A minibinder against a sigma-70 region 4 domain protein

The binder covers a helical surface of its target, a sigma-70 region 4 domain protein, where aromatic and aliphatic side chains lie among polar and charged ones. It is a 73-residue minibinder that meets this surface with its second and third helices and the loop between them.

Target sequence: MITKYDLRKCKHLKMEIMDLQDQVNELTNMMTSPRISQLTGMPGGGNSGRDNVTNAIAKADKLRSLYYEKFGALVGLQMDIEKAIESLPAEDQMMLRMHYFSNYTWEEVAVRMGINWRSVHRRHAAILERLAHDEEEKKETEPENQ

Starting binder sequence: SIKDQIKEAIKENKKLKKKYKKSNPKLYQKAKDRIKINKYLLELAKSGKLTKTIELNFLFGRMIDKALEKLSQ

Structure prediction before any mutation:
Amino acid sequence: MITKYDLRKCKHLKMEIMDLQDQVNELTNMMTSPRISQLTGMPGGGNSGRDNVTNAIAKADKLRSLYYEKFGALVGLQMDIEKAIESLPAEDQMMLRMHYFSNYTWEEVAVRMGINWRSVHRRHAAILERLAHDEEEKKETEPENQ
Amino acid sequence: SIKDQIKEAIKENKKLKKKYKKSNPKLYQKAKDRIKINKYLLELAKSGKLTKTIELNFLFGRMIDKALEKLSQ
């Protein structure tokens, strides 16, 4: 079962992952940079450079752990979304994957599918409405005229 | 191939799971969680549903793991 919130959460997780990637890259680059090869007459504090490296390694490991937590959440959510959209036409599935999984703008989706921008937005709205109706059909219902 | 790298990551994390089972509960749980996620990734790859974004994020994680192993030596 998938809602519009779950689709948007996928995009938010990707943004968090990108931010974490940037932080991990920056810290990792600092730890492997030539500044360690920089020759200095280290003052009598002896171990201060080692404490700084140890603290940096601990911070990098914590950022890595958070990165894997968010990445795992994204993969799990994508699996749930794939199951929920499985019944949609293949073109609709591709449109959702491009926008929500691959982070293409709706304009980029239109270009790649070879359809105009307004058609993309109409199809997207129809897909969201279908996903909402699928959720309602799983509820206890009385026979109705529709 | 990406499938081969995912399978290799599963093997590596199974070794870590066994190594830390009694000695480090946090690293044991981390290895278990990573095996679960990597099995999901393999399923996506086999079904042709592994997006480029997810693939690149997996490879980034492997790059970080190698960098941190290097620094801890």
């Amino acid at each position: 079962m998938i809602t519009k919130y779950d689709l948007r959460k996928c995009k938010h997780l990707k943004m968090e992952i990108m931010d974490l990637q940037d932080q991990v890259n920056e810290l990792t680059n600092m730890m492997t940079s030539p500044r360690i090869s920089q020759l200095t007459g280290m003052p009598g504090g002896g171990n201060s450079g080692r404490d700084n490296v140890t603290n940096a390694i601990a911070k990098a490991d914590k950022l890595r752990s958070l990165y894997y937590e968010k990445f795992g959440a994204l993969v799990g959510l994508q699996m749930d979304i794939e199951k929920a959209i499985e019944s949609l036409p293949a073109e609709d599935q591709m449109m959702l994957r491009m926008h929500y999984f691959s982070n293409y703008t709706w304009e980029e989706v239109a270009v790649r599918m070879g359809i105009n921008w307004r058609s993309v937005h109409r199809r997207h709205a129809a897909i969201l409405e279908r996903l909402a109706h699928d959720e309602e059909e799983k509820k206890e219902t009385e026979p109705e005229n529709q | 191939s990406i499938k081969d790298q995912i399978k290799e990551a599963i093997k590596e994390n199974k070794k870590l799971k066994k190594k830390y089972k009694k000695s480090n509960p946090k690293l044991y749980q981390k290895a278990k969680d990573r095996i679960k996620i990597n099995k999901y990734l393999l399923e996506l790859a086999k079904s042709g549903k592994l997006t480029k974004t997810i693939e690149l994020n997996f490879l980034f994680g492997r790059m970080i793991d190698k960098a941190l192993e290097k620094l801890s030596q």

All structures and changes in binding here are computed, not measured. Each variant makes one swap in the binder and is compared with the working design, the best one so far.

The first variant makes the swap Leu44→Ile in helix 2, which sharply lowers predicted affinity. Leucine rests against the target's Met79, whereas with isoleucine the binder cannot be placed reliably. Branching nearer the backbone may disturb the fit or the helix, but no dependable structure shows which.

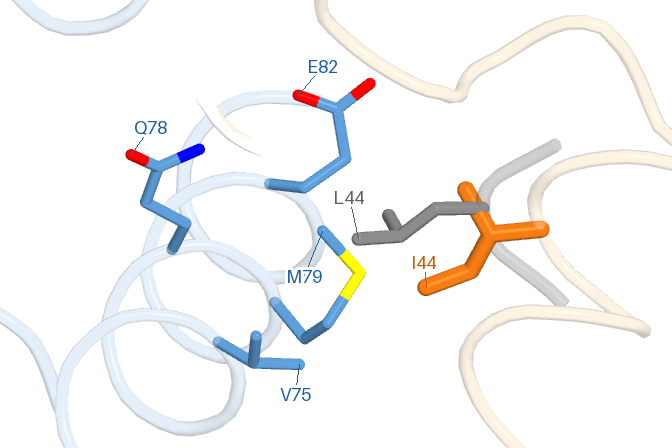
Leu44→Ile, with the old side chain in gray, the new one in orange, and the target's Val75, Gln78, Met79 and Glu82 in blue. Here and below, any dashes link polar atoms that lie close in one sampled model; the discussion ignores those that don't recur across predictions.

In this model, Ile64→Gln in helix 3 appears to leave the binder far worse at binding the target. Isoleucine lies against the target's Val24 and Arg64, and the variant has no well-defined bound position. A polar amide is probably a poor substitute for hydrocarbon here.

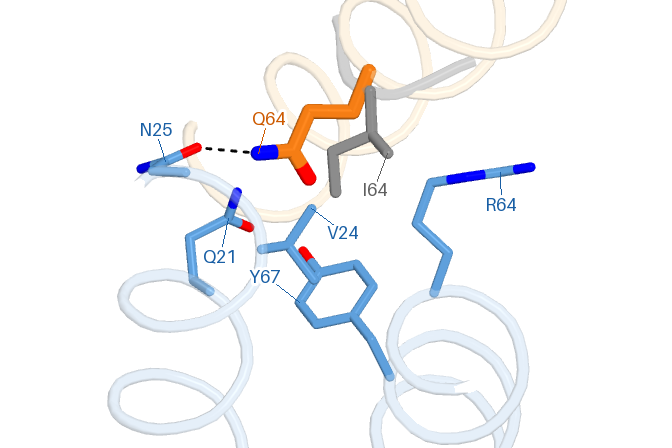
Ile64→Gln beside the target's Gln21, Val24, Asn25, Arg64 and Tyr67.

The Ile54→Leu variant, altered in helix 3, is expected to gain affinity and becomes the working design. Isoleucine touches the target's Phe71, Leu74 and Val75, while leucine touches Phe71 and Gln78. The binder's Glu43 and Leu44 lose contact with target Met79, and its Lys49 loses a backbone hydrogen bond to target Gln78. Leucine's greater preference for helices may help, since the contacts do not explain the gain.

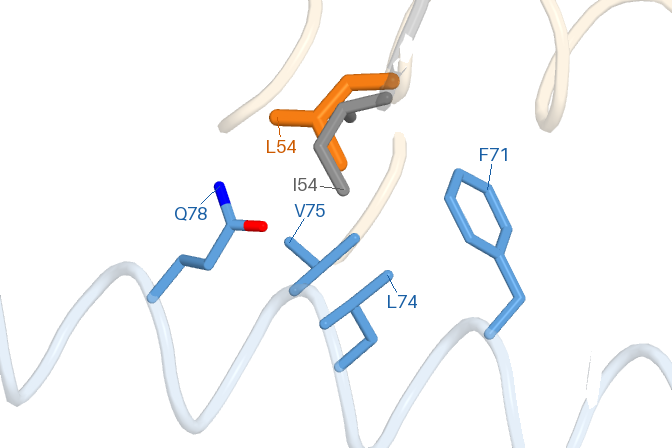
Ile54→Leu with the target's Phe71, Leu74, Val75 and Gln78.

Asp65→Tyr in helix 3 likely gives a far poorer binder than the working design, by this prediction. Aspartate forms a salt bridge with the target's Arg64 and a hydrogen bond with its Tyr68. With tyrosine no reliable complex emerges, plausibly because a bulky, neutral ring cannot replace a compact carboxylate.

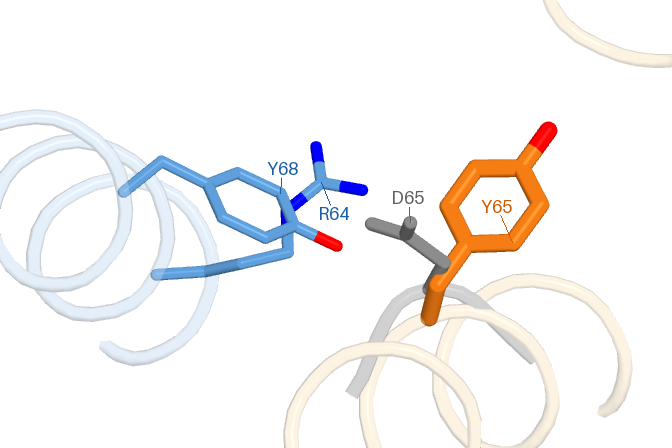
Asp65→Tyr with the target's Arg64 and Tyr68.

On this prediction, Phe60→Gln in helix 3 would make binding much weaker. The ring spreads across the target's Gln21, Val24, Asn25 and Tyr67. Glutamine keeps Gln21 and hydrogen-bonds to Asn25 but leaves the other two, and the binder's Gly61 loses its backbone hydrogen bond to target Tyr68. The new polar bond apparently cannot repay the lost nonpolar contact.

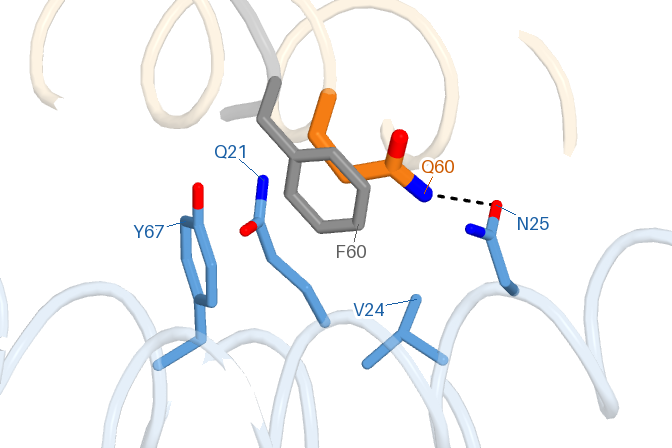
Phe60→Gln with the target's Gln21, Val24, Asn25 and Tyr67.

The computed effect of Phe58→Ser, also in helix 3, on binding is negative. Both side chains reach the target's Phe71, but serine offers much less surface to an aromatic ring, which may account for the loss. The binder's Ile64 and Leu68 also part from target Tyr67 and Asp61, respectively.

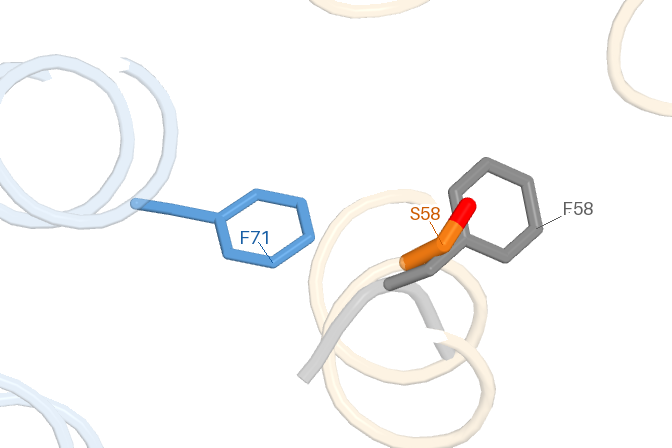
Phe58→Ser next to the target's Phe71.

Putting Asp65→Trp into this binder greatly lowers its predicted affinity. Tryptophan still lies against the target's Arg64 and Tyr68, but the salt bridge and hydrogen bond are gone, as is a hydrogen bond from binder Asn57 to target Tyr67. Together with the tyrosine variant, this suggests that aromatic bulk cannot stand in for aspartate's polar pairing.

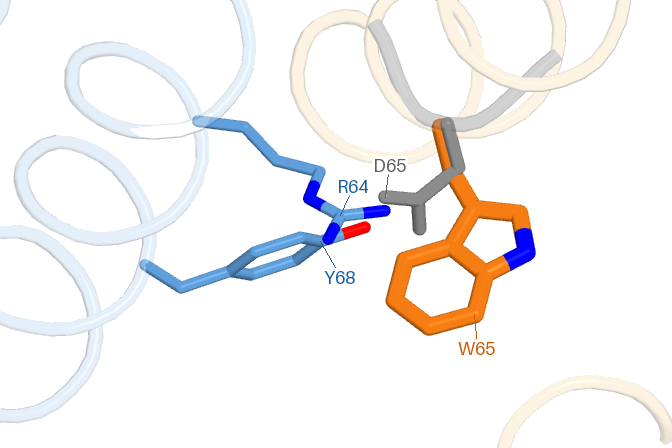
Asp65→Trp with the target's Arg64 and Tyr68.

As modelled, Leu71→Gly near the end of helix 3 leaves the binder far worse at binding. Leucine nestles against the target's Met31 and Ile57, which glycine scarcely reaches. The swap probably removes a hydrophobic anchor, and the flexibility of glycine may also fray the helix.

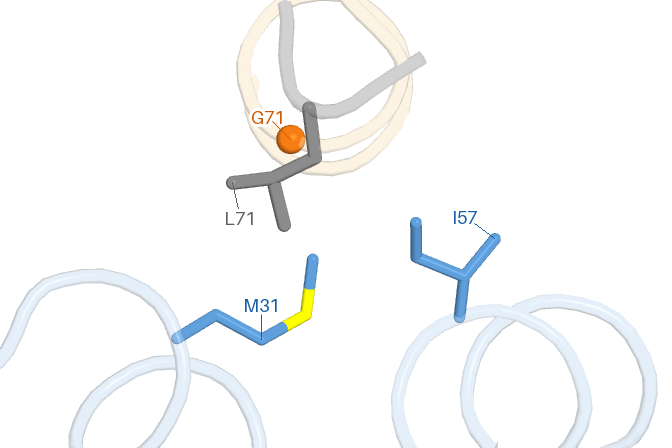
Leu71→Gly with the target's Met31 and Ile57.

The Tyr40→Gln variant, altered in helix 2, is predicted to gain affinity, and the swap is carried forward with Leu54. Either side chain touches the target's Val75 and Met79. Nearby, binder Leu44 regains target Met79, binder Lys49 meets target Glu82, and binder Ile37 shifts from target Val75 to Phe71. The slimmer residue may let its neighbours settle better, although binder Lys30 loses its hydrogen bond to target Ser65.

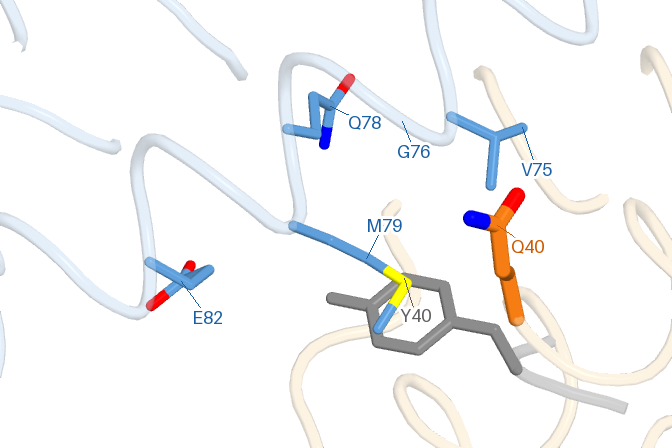
Tyr40→Gln with the target's Val75, Gly76, Gln78, Met79 and Glu82.

With Arg62→Tyr in helix 3, predicted binding is about on par with the working design, which stays as it is. Both residues only graze the target's Tyr68, so the position seems too peripheral for this swap to matter.

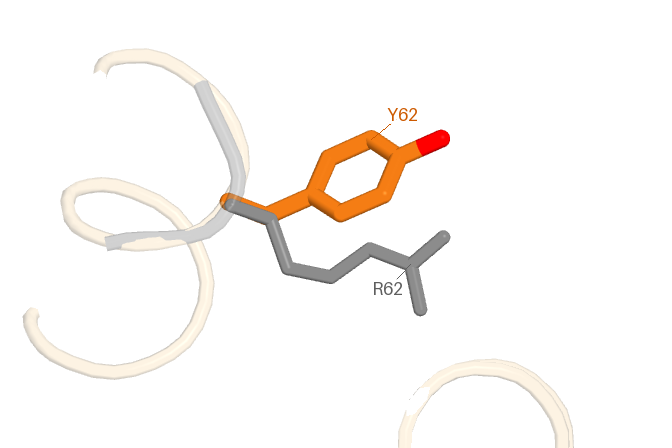
Arg62→Tyr, with no target residue near enough to be drawn.

By this calculation, Leu68→Trp in helix 3 would make binding little different, and it is not kept. Leucine touches the target's Ala60 and Arg64. Tryptophan also reaches target Met31, Ile57 and Asp61 and hydrogen-bonds to Thr28. The contacts do not explain why this wider footprint brings no benefit.

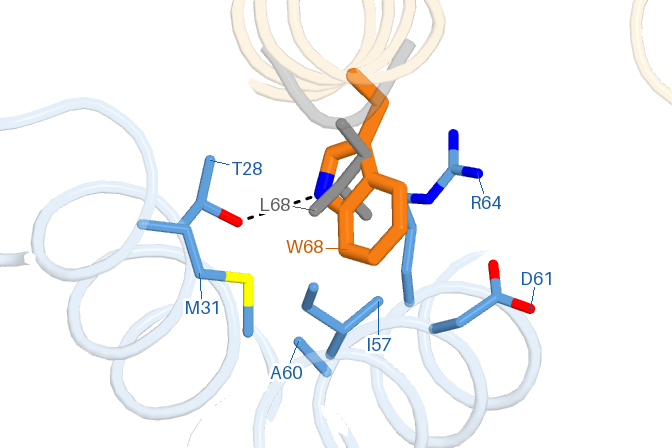
Leu68→Trp among the target's Thr28, Met31, Ile57, Ala60, Asp61 and Arg64.

The predicted effect of Asn57→Phe in helix 3 on binding is positive, and the swap joins the working design. Asparagine hydrogen-bonds to the target's Gln21 and Tyr67 and touches its Phe71. Phenylalanine gives up the side-chain bonds, keeps a backbone bond to Tyr67, and fits among target Lys14, Ile17, Met18, Gln21, Phe71 and Leu74. The ring probably fills a largely nonpolar hollow that asparagine leaves partly empty. The hydrogen bond from binder Lys30 to target Ser65 also returns.

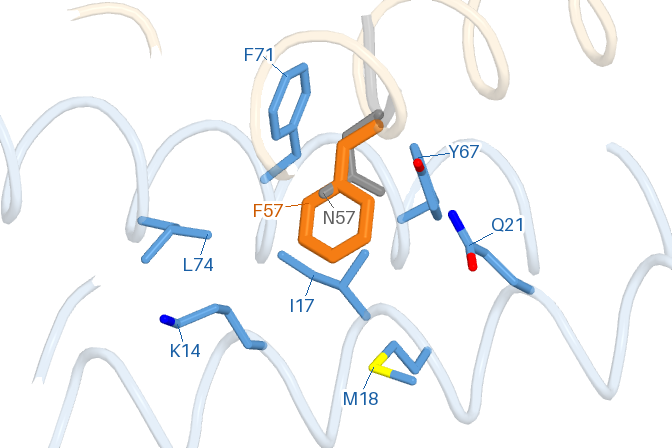
Asn57→Phe among the target's Lys14, Ile17, Met18, Gln21, Tyr67, Phe71 and Leu74.

The swap Glu43→Phe in helix 2 keeps predicted affinity roughly unchanged and is set aside. Each side chain touches only the target's Met79, so the ring finds no new partner to reward its hydrophobicity.

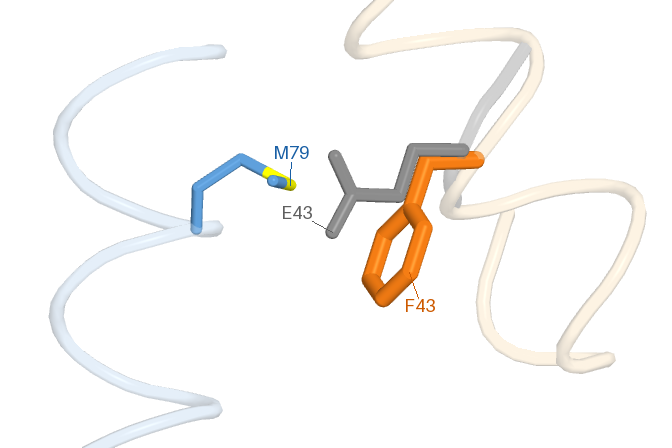
Glu43→Phe next to the target's Met79.

In this model, Arg34→Ile in helix 2 appears to leave the binder no better or worse at binding, so arginine stays. Isoleucine preserves contact with the target's Tyr68 and removes a positive charge from beside its Arg64. However, binder Lys30 now approaches that same arginine, which may offset any relief.

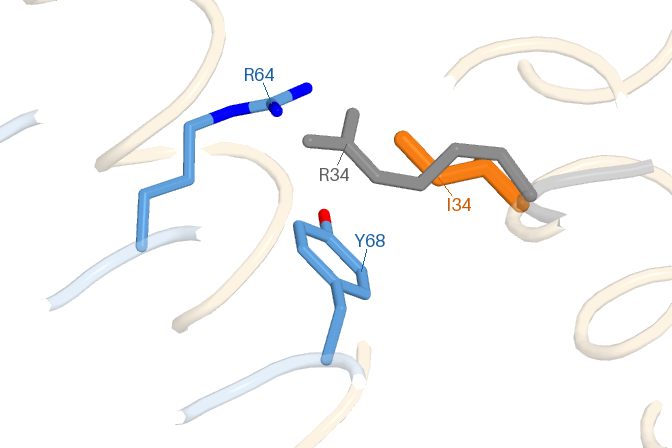
Arg34→Ile with the target's Arg64 and Tyr68.

The Leu68→Val variant is expected to keep about the affinity of the working design and is not adopted. Valine holds on to the target's Ala60 and Arg64 but loses Asp61. Since tryptophan fares similarly, the position seems to accept hydrophobic side chains of quite different sizes.

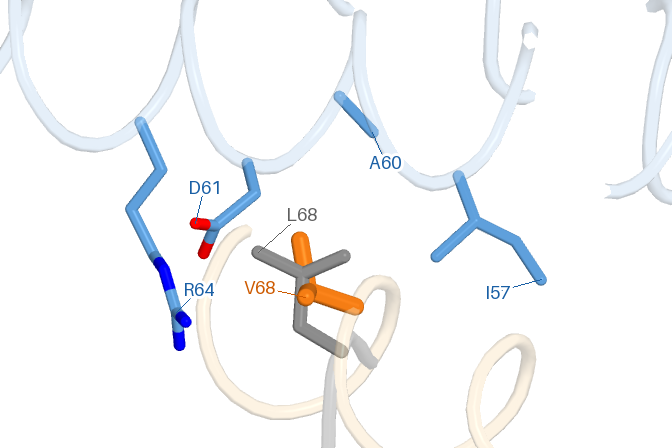
Leu68→Val with the target's Ile57, Ala60, Asp61 and Arg64.

Arg34→Ala gives a binder predicted to be roughly level with the working design, which again stands. Alanine makes no lasting contact with the target, shedding both the touch on Tyr68 and the like-charge approach to Arg64, while binder Lys30 again nears that arginine. Arg34 appears to contribute little on balance.

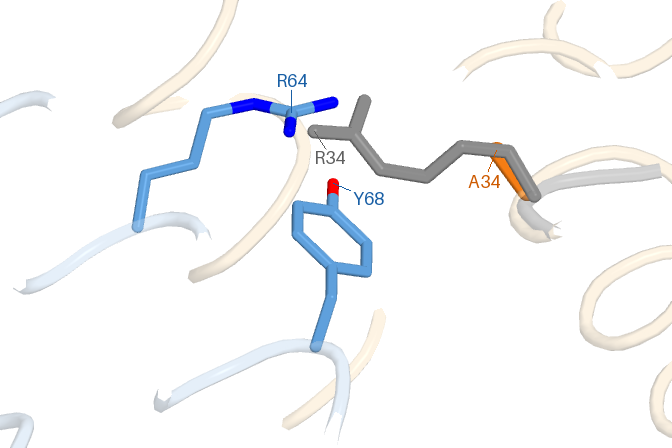
Arg34→Ala with the target's Arg64 and Tyr68.

On this prediction, Phe60→Glu would make binding weaker, so phenylalanine remains. Glutamate retains the target's Gln21 but loses Val24, Asn25 and Tyr67, and binder Ile64 also slips away from that tyrosine. As with glutamine, a polar side chain seems unable to cover the patch as the ring does.

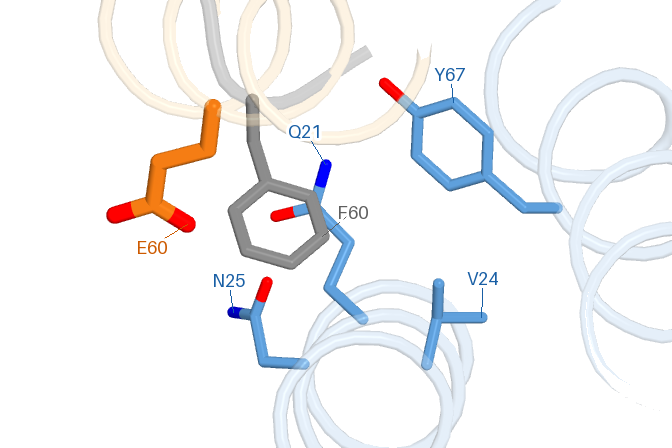
Phe60→Glu with the target's Gln21, Val24, Asn25 and Tyr67.

The best design overall carries Tyr40→Gln, Ile54→Leu and Asn57→Phe, and is predicted to bind far better than the start.

Final binder sequence: SIKDQIKEAIKENKKLKKKYKKSNPKLYQKAKDRIKINKQLLELAKSGKLTKTLELFFLFGRMIDKALEKLSQ

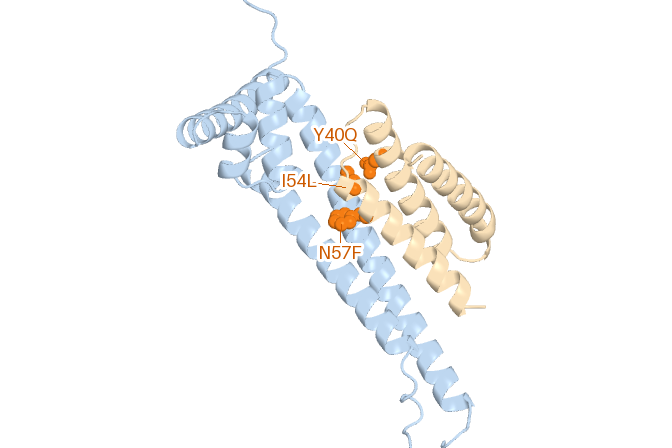
The whole final complex, with the target in pale blue, the binder in pale orange, and side chains that differ from the start as orange spheres.

The predictions favor a binder whose third helix presents a long hydrophobic face. Phe57 occupies the hollow by the target's Ile17, Met18 and Leu74, Phe58 meets target Phe71, Phe60 and Ile64 cover target Val24 and Tyr67, and Leu71 rests on target Met31 and Ile57. Alongside them, aspartate is favored at binder position 65, where it pairs with the target's Arg64 and Tyr68. Shape matters as well as polarity: leucine is preferred to isoleucine at binder positions 44 and 54, and glutamine to tyrosine at 40.

The predictions disfavor polar replacements at binder positions 58, 60 and 64, glycine at 71, and large aromatics at 65. Binder positions 34, 43, 62 and 68 tolerate the swaps tried but gain nothing clear from them, even when a larger side chain touches more of the target.